# Substitutions in an antibody Fv against an HTH hxlR-type protein

The target is a bacterial HTH hxlR-type domain-containing protein.

Target sequence: MTPTPGTPVRGSTSGRPLMVLLDSLGQRWTLRILWELRDAPASFRDLRARCDAISPTVLNARLKMLRDLDLVDLGDTGYCLTPWGRDLGSHFARLDQWATHWAARSDGGSPGDAVAVPSRPG

Starting Fv, with each chain numbered sequentially: VH: QVQLVQSGAEVKKPGSSVKVSCKASGGSFLKHEVSWVRQAPGQGLEYLGEVHAIDKFANYNKKFKGRVTITADKSTSTAYMELSSLRSEDTAVYYCARGGESSRPSESPLVYWGQGTMVTVSS VL: DVVMTQSPLSLPVTLGQPASISCRSSQSILQNYPLRYLNWFQQRPGQSPRRLIYKVSNRDSGVPDRFSGSGSGTDFTLKISRVEAEDVGVYYCMQADQTTKTFGQGTKLEIK

Modelled complex:
Amino acid sequence: MTPTPGTPVRGSTSGRPLMVLLDSLGQRWTLRILWELRDAPASFRDLRARCDAISPTVLNARLKMLRDLDLVDLGDTGYCLTPWGRDLGSHFARLDQWATHWAARSDGGSPGDAVAVPSRPG
Amino acid sequence: QVQLVQSGAEVKKPGSSVKVSCKASGGSFLKHEVSWVRQAPGQGLEYLGEVHAIDKFANYNKKFKGRVTITADKSTSTAYMELSSLRSEDTAVYYCARGGESSRPSESPLVYWGQGTMVTVSS
Amino acid sequence: DVVMTQSPLSLPVTLGQPASISCRSSQSILQNYPLRYLNWFQQRPGQSPRRLIYKVSNRDSGVPDRFSGSGSGTDFTLKISRVEAEDVGVYYCMQADQTTKTFGQGTKLEIK
């Protein structure tokens, strides 16, 4: 069952919205699918290709969960991000930048310090 | 209002195939899943599978092991179910059903139903 | 595969009295992933099925409030608070997940 805000979920007794969201998005491939939809809608077949080795059953299940969360919709040209999905994607992009900066930190350094830009972006 | 109109009754011999159509009226495209459910005489309901016309992904009940093919044509707002290698056990009323207006898959399935198509398989 | 078991299979009821139909799933409906949902359908004699309840307890538009659904885990119930003549027919529970849908055997509701 996809958790809803205000309902207790695994790892949380409070049902805090952030914990509900993280439990749902932590399913394998879920964040990757959101990432692959950031620029343009994609067909089911295109998403399978971009998410190597994902089975059609798993992809279908992830897409249905994301549609229940109002993060993805199925439109005339394929799967696309909703306004909520696009907004969420911008927050994850900032978190990704933070994580890259954090991974490049020096011993004894702090978040404000300059760091080398990674030469092998993923 | 959404209405689903199915093709007429069919009498088939064992080993043959049947293709049942389901046309949506009321001006909407098939932006929703269309499912197929059958009911043998005096028996309960059995899910066969579904399709979305836009992504054309079809999902099937594994019981039928490739005997069922479900397709949709969004230009005509028509879905099709084809069942091959017919057996007497396939005698049933075949229903199509379209999803409701919710975009959420947990809420949408099996809201609008066709009138049913009787398929009789006789030896 | 999930098996849905309904009880009773035949339910004679006096007009105006309550009715209760049980549905048991061979697997928990409220598991995490994959998502599973429980729905209820009505089929009047000679008619196509009609969805009454989705996601355990939500009534569809136009369904009278005398119908209610409840339950969790593996055990679910459809209740009719006061049976009317128009309620005659067969009632089905259905489990759904992202890939499959499985109906119970049906419960035939009749007026005594």

All structures here are computer models, and every effect on binding is predicted from them rather than measured.

## 1. Heavy K56→D

Heavy K56→D, in CDR-H2, is predicted to strengthen binding, and this variant becomes the baseline. Neither the lysine nor the aspartate keeps a consistent contact with the target. Elsewhere, light N32 loses its contact with target R10, and light Y33 no longer rests against target A61. These changes do not explain the gain. Reversing the charge may act indirectly, through the shape of the loop or through longer-range electrostatics.

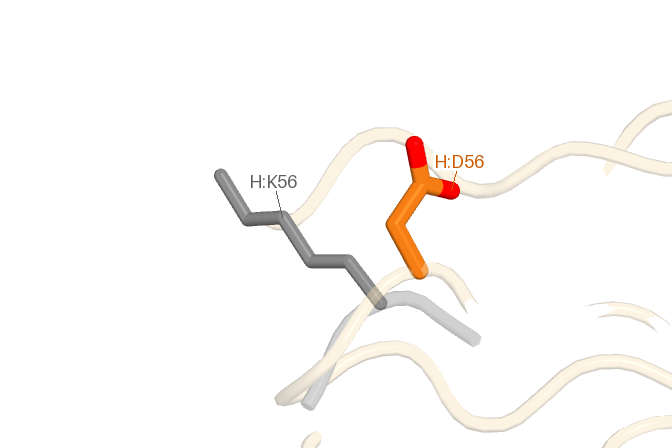
Heavy K56→D, with the old side chain gray and the new one orange; target residues, blue in close-ups, are too distant to appear here. Only one of the repeated predictions is pictured each time, with dashes for its possible hydrogen bonds; the description keeps to bonds found in a majority of the models.

## 2. Heavy E50→R

Another charge reversal in CDR-H2, heavy E50→R, is predicted to weaken binding and is not kept. The glutamate forms a salt bridge with K64 on a target helix. Arginine finds no lasting partner, and the Fv adopts a different binding orientation. The likely cause is that a positive side chain cannot replace the acid that pairs with the lysine, and may repel it.

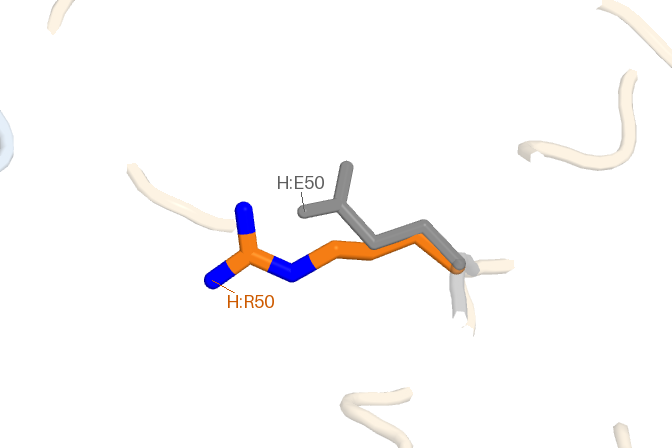
Heavy E50→R, with the old binder superimposed on the new orientation and no target residue near enough to draw.

## 3. Light K55→G

Light K55→G, in CDR-L2, is predicted to be harmless, but it brings no gain and the baseline keeps lysine. The position has no regular contact with the target before or after. Light L35 loses its contact with target M65, apparently at little cost. Since glycine removes the side chain entirely, this lysine seems to contribute little through either charge or bulk.

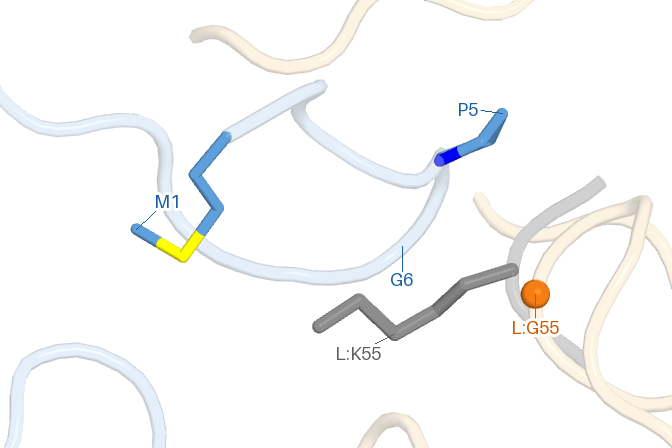
Light K55→G, shown with target M1, P5 and G6.

## 4. Heavy S103→Q

Predicted binding is essentially unchanged by heavy S103→Q in CDR-H3, so serine stays. Both residues make a hydrogen bond to target R67 through their backbone. The longer glutamine also reaches a target strand, lying against D73 and hydrogen bonding to the backbone of L74.

Heavy S28 and L30 gain contacts with target D76, while heavy I54 parts from target L74 and light L35 from target M65. The gains and losses may cancel, and holding a flexible glutamine in place carries its own cost.

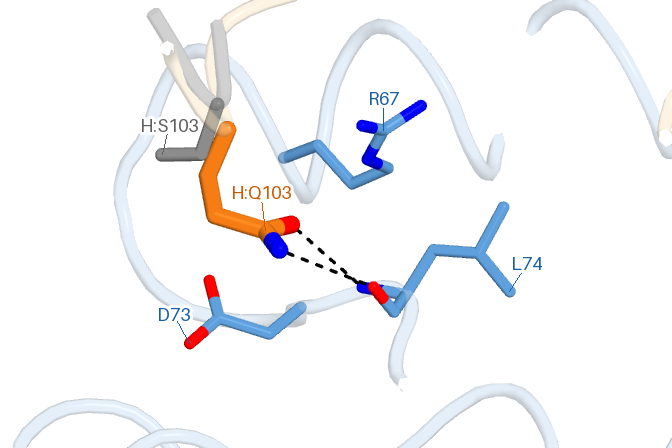
Heavy S103→Q beside target R67, D73 and L74.

## 5. Heavy F57→L

The CDR-H2 substitution heavy F57→L is predicted to be harmful and is set aside. Phenylalanine spans F44, P56 and N60, all in helical parts of the target. Leucine still meets F44 and N60 but loses P56. Hydrophobic character alone therefore seems insufficient: the broad, flat ring probably covers this patch better than a smaller, branched side chain.

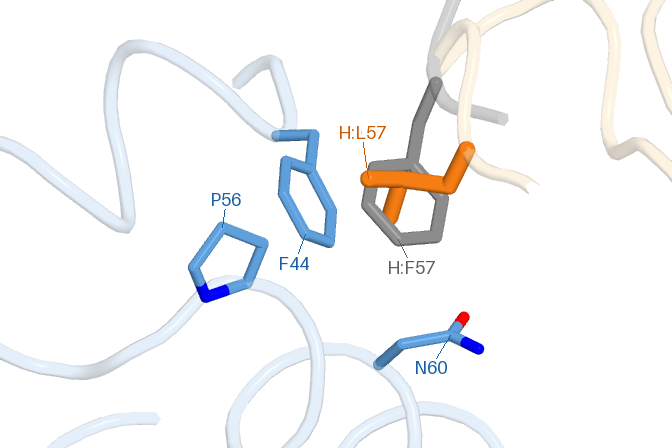
Heavy F57→L with target F44, P56 and N60.

## 6. Heavy D55→L

Heavy D55→L, also in CDR-H2, is predicted to weaken binding greatly, and the baseline retains aspartate. The aspartate lies against target F44, whereas leucine holds no consistent contact and the Fv docks differently. Leucine might seem a natural neighbor for an aromatic ring. In the starting model, however, the aspartate also hydrogen bonds to target Y79, which suggests a polar role that leucine cannot fill.

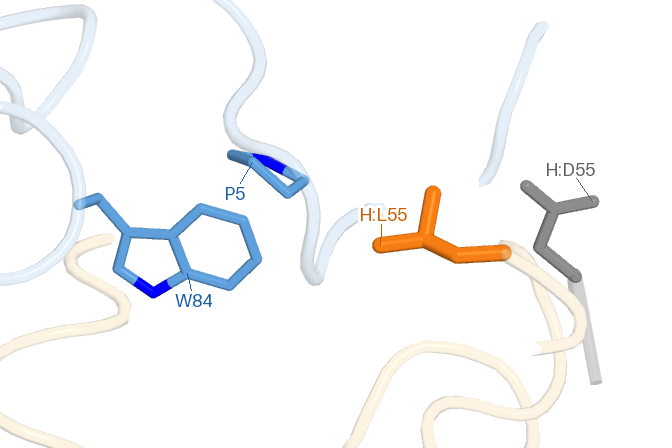
Heavy D55→L near target P5 and W84, with the old binder superimposed on the new orientation.

## 7. Light L35→V

Shortening a CDR-L1 side chain with light L35→V is predicted to weaken binding, so leucine remains. Leucine reaches M65 on a target helix, and valine does not. The Fv also shifts, and heavy K31 loses its contact with target G75. Because variants 3 and 4 give up the M65 contact without penalty, the wider displacement is a more plausible cause than that loss alone.

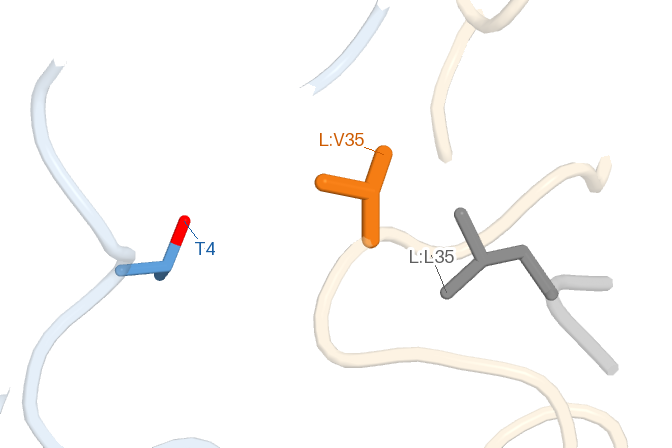
Light L35→V near target T4, with the old binder overlaid on the new placement.

## 8. Heavy P105→R

In CDR-H3, heavy P105→R is predicted to be very harmful and is not carried forward. Proline nestles against K64, R67 and D68 along a target helix. With arginine, the modelling yields no reliable arrangement of the complex, so its contacts cannot be interpreted. A long, positive side chain is plausibly a poor match for a site bordered by lysine and arginine.

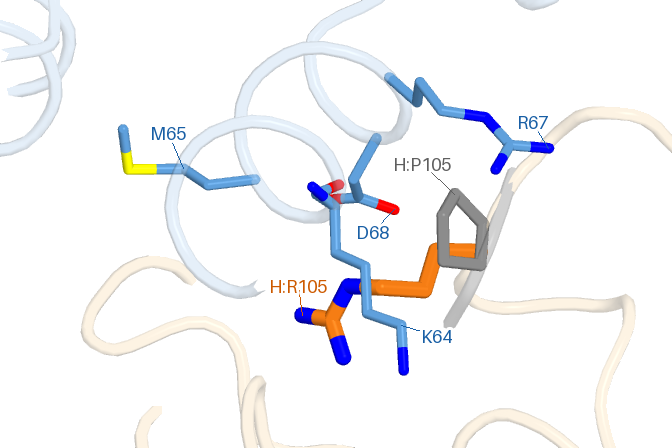
Heavy P105→R with target K64, M65, R67 and D68.

## 9. Heavy P105→S

At the same position, heavy P105→S is predicted to weaken binding sharply, and proline again stays. Serine still touches target K64 and adds hydrogen bonds to that residue's backbone and to target D68, but it lacks proline's close fit against target R67 and D68. The new bonds may do little more than replace bonds to water, while the small polar side chain offers less nonpolar surface to bury.

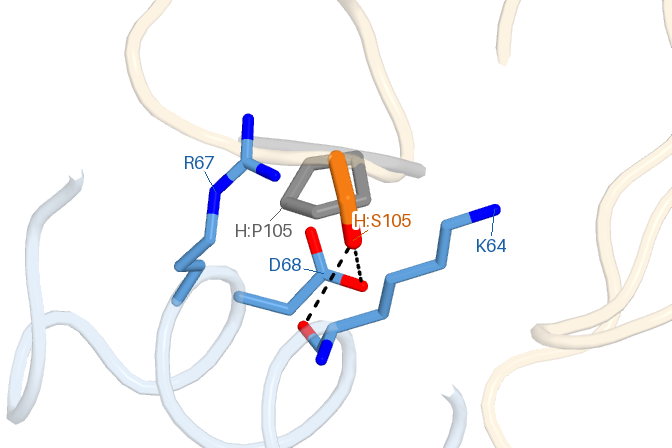
Heavy P105→S with target K64, R67 and D68.

## 10. Heavy H52→L

Heavy H52→L, in CDR-H2, is predicted to be helpful and joins heavy K56→D in the baseline. Histidine only grazes target R67 and L74, and leucine makes similarly faint contact with target L74 and Y79, so the contacts offer little explanation. One possibility is that a nonpolar side chain is better suited than a polar imidazole to the neighborhood of these two largely hydrophobic strand residues.

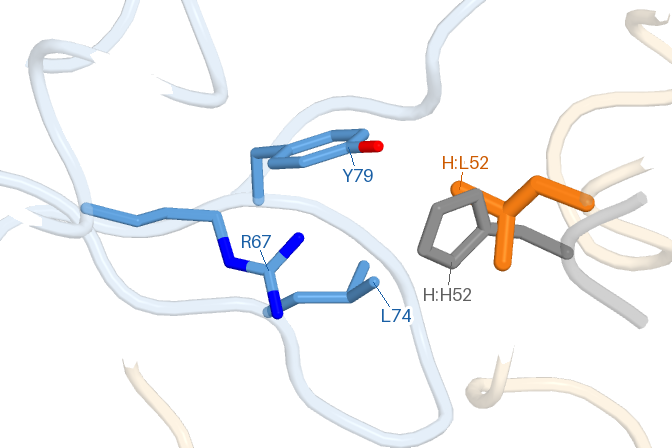
Heavy H52→L beside target R67, L74 and Y79.

## 11. Light N32→S

The predicted effect of light N32→S in CDR-L1 is neutral, and the baseline is unchanged. Asparagine brushes target D23, while serine brushes target R10 instead. Trading one marginal contact for another is consistent with a peripheral position where either small polar residue will serve.

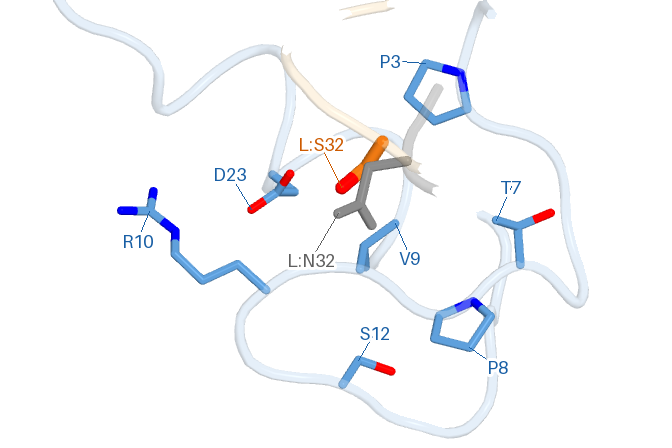
Light N32→S among target residues including P8, V9, R10 and D23.

## 12. Heavy D55→Y

Placing an aromatic ring in CDR-H2 with heavy D55→Y is predicted to be severely harmful, and the variant is dropped. In the current baseline, aspartate sits against target F44 and Y79 and hydrogen bonds to Y79. Tyrosine instead meets target P17 in a differently arranged complex. Both larger, uncharged replacements thus alter the docking, which suggests that this site favors a compact carboxylate able to accept a hydrogen bond.

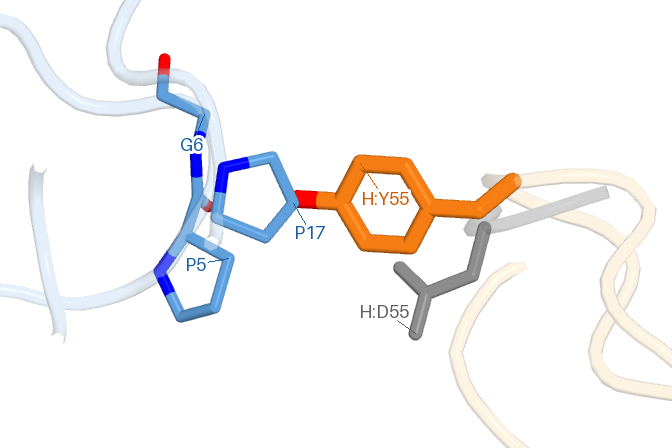
Heavy D55→Y near target P5, G6 and P17, with the old binder superimposed on the new orientation.

## 13. Light Y33→W

Light Y33→W enlarges a CDR-L1 ring and is predicted to leave binding about the same, so it is not adopted. The baseline tyrosine has only a glancing contact with target S24. Tryptophan hydrogen bonds to target Q27 and lies against both Q27 and M65. Why this fuller engagement brings no advantage is not evident from the contacts.

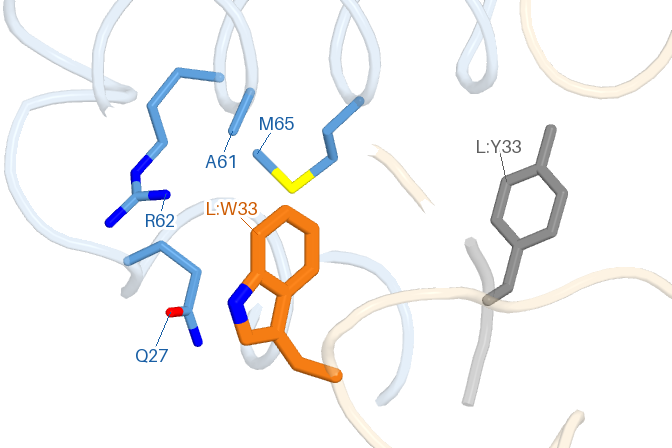
Light Y33→W with target Q27, A61, R62 and M65, the old binder overlaid on the new placement.

## 14. Light Q31→I

Also in CDR-L1, light Q31→I is predicted to be neither helpful nor harmful, and glutamine is retained. Neither side chain engages the target consistently. Isoleucine's added hydrophobicity presumably earns nothing because there is no target surface against which to bury it.

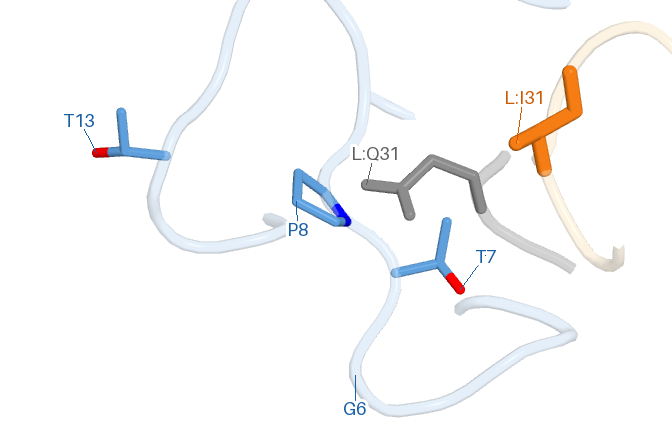
Light Q31→I, shown with target G6, T7, P8 and T13.

## 15. Heavy I54→L

Exchanging isomers with heavy I54→L in CDR-H2 is predicted to be harmless, though without benefit, and isoleucine stays. Both residues rest against target L74 in a strand and D76 in the adjoining loop. This contact appears to tolerate a change in branching when size and nonpolar character are preserved.

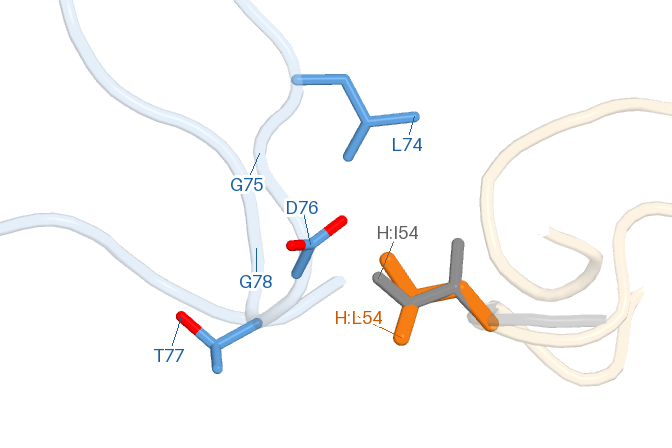
Heavy I54→L alongside target L74, G75, D76, T77 and G78.

## 16. Heavy P105→Y

Heavy P105→Y, in CDR-H3, is predicted to have little effect on binding, and the baseline keeps proline. Tyrosine lies against target K64 and makes a backbone hydrogen bond to target D68, giving up proline's close fit against R67 and D68. Around it, heavy E33 gains a salt bridge with target R67, heavy L52 settles against target L74, and heavy R104 meets target D68. Light K101 also no longer sits close to the like charge of target K64.

These adjustments may compensate for what is lost. Proline's rigid backbone is apparently not essential, and what it shares with tyrosine, unlike serine or arginine, is an uncharged ring with nonpolar surface.

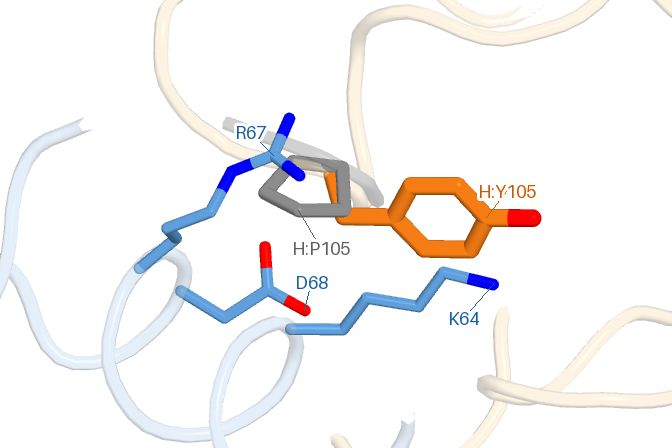
Heavy P105→Y with target K64, R67 and D68.

## 17. Heavy K31→F

The CDR-H1 substitution heavy K31→F is predicted to weaken binding substantially and is not kept. Lysine runs along target L74 and G75 and forms a salt bridge with target D76. Phenylalanine preserves the L74 and G75 contacts but cannot pair with the acid. The Fv shifts, and heavy I54 separates from target L74. The charge pair probably helps to position the neighboring heavy-chain loops on this part of the target.

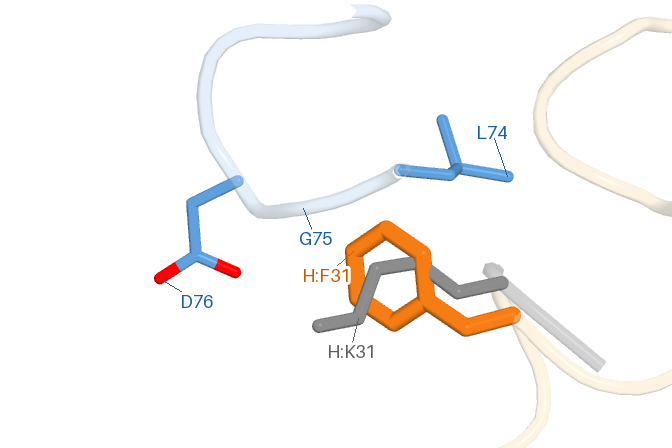
Heavy K31→F beside target L74, G75 and D76.

## The resulting design

The best design overall combines heavy K56→D and heavy H52→L, and is predicted to bind much more strongly than the starting Fv. Its interface is modelled with confidence. Both substitutions lie in CDR-H2, yet neither supplies a principal contact, so their benefit may come from supporting the residues around them.

Final Fv: VH: QVQLVQSGAEVKKPGSSVKVSCKASGGSFLKHEVSWVRQAPGQGLEYLGEVLAIDDFANYNKKFKGRVTITADKSTSTAYMELSSLRSEDTAVYYCARGGESSRPSESPLVYWGQGTMVTVSS VL: DVVMTQSPLSLPVTLGQPASISCRSSQSILQNYPLRYLNWFQQRPGQSPRRLIYKVSNRDSGVPDRFSGSGSGTDFTLKISRVEAEDVGVYYCMQADQTTKTFGQGTKLEIK

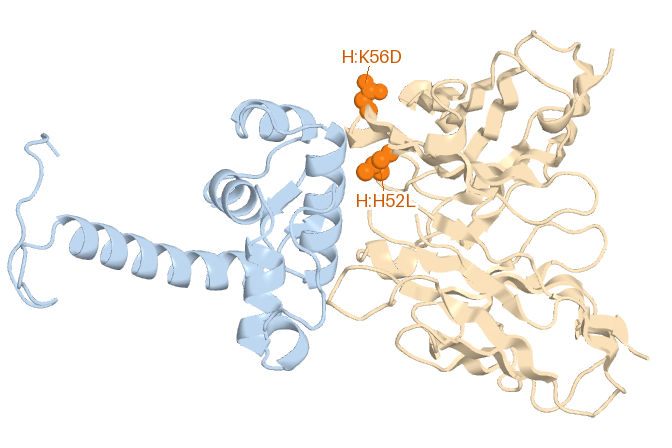
The whole final complex, with the target pale blue, the binder pale orange and the side chains that differ from the start as orange spheres.

## What the predictions favor

The modelled interface rests mainly on the heavy chain. The predictions favor complementary charges, with heavy K31 facing target D76 and heavy E50 facing target K64. In CDR-H2 they favor a small acid at heavy 55 for target Y79, an aromatic ring at heavy 57 for target F44, P56 and N60, and either isoleucine or leucine at heavy 54. Beside these contacts, leucine is preferred to histidine at heavy 52, and aspartate to lysine at heavy 56.

Against the target helix bearing K64, R67 and D68, heavy 105 does best with proline or tyrosine. The backbone of heavy S103 hydrogen bonds to target R67, heavy S106 to target D68, and the backbone of light Q98 to target K64, although no variant tests the last two positions. The light-chain positions that are varied prove mostly tolerant, apart from a preference for leucine over valine at light 35.

The changes to avoid, according to the predictions, are breaking either salt bridge, placing a bulky uncharged residue at heavy 55, reducing heavy F57 to leucine, and putting serine or arginine at heavy 105. Added contacts alone do not reliably improve predicted binding, and preserving the residues that appear to orient the Fv matters more.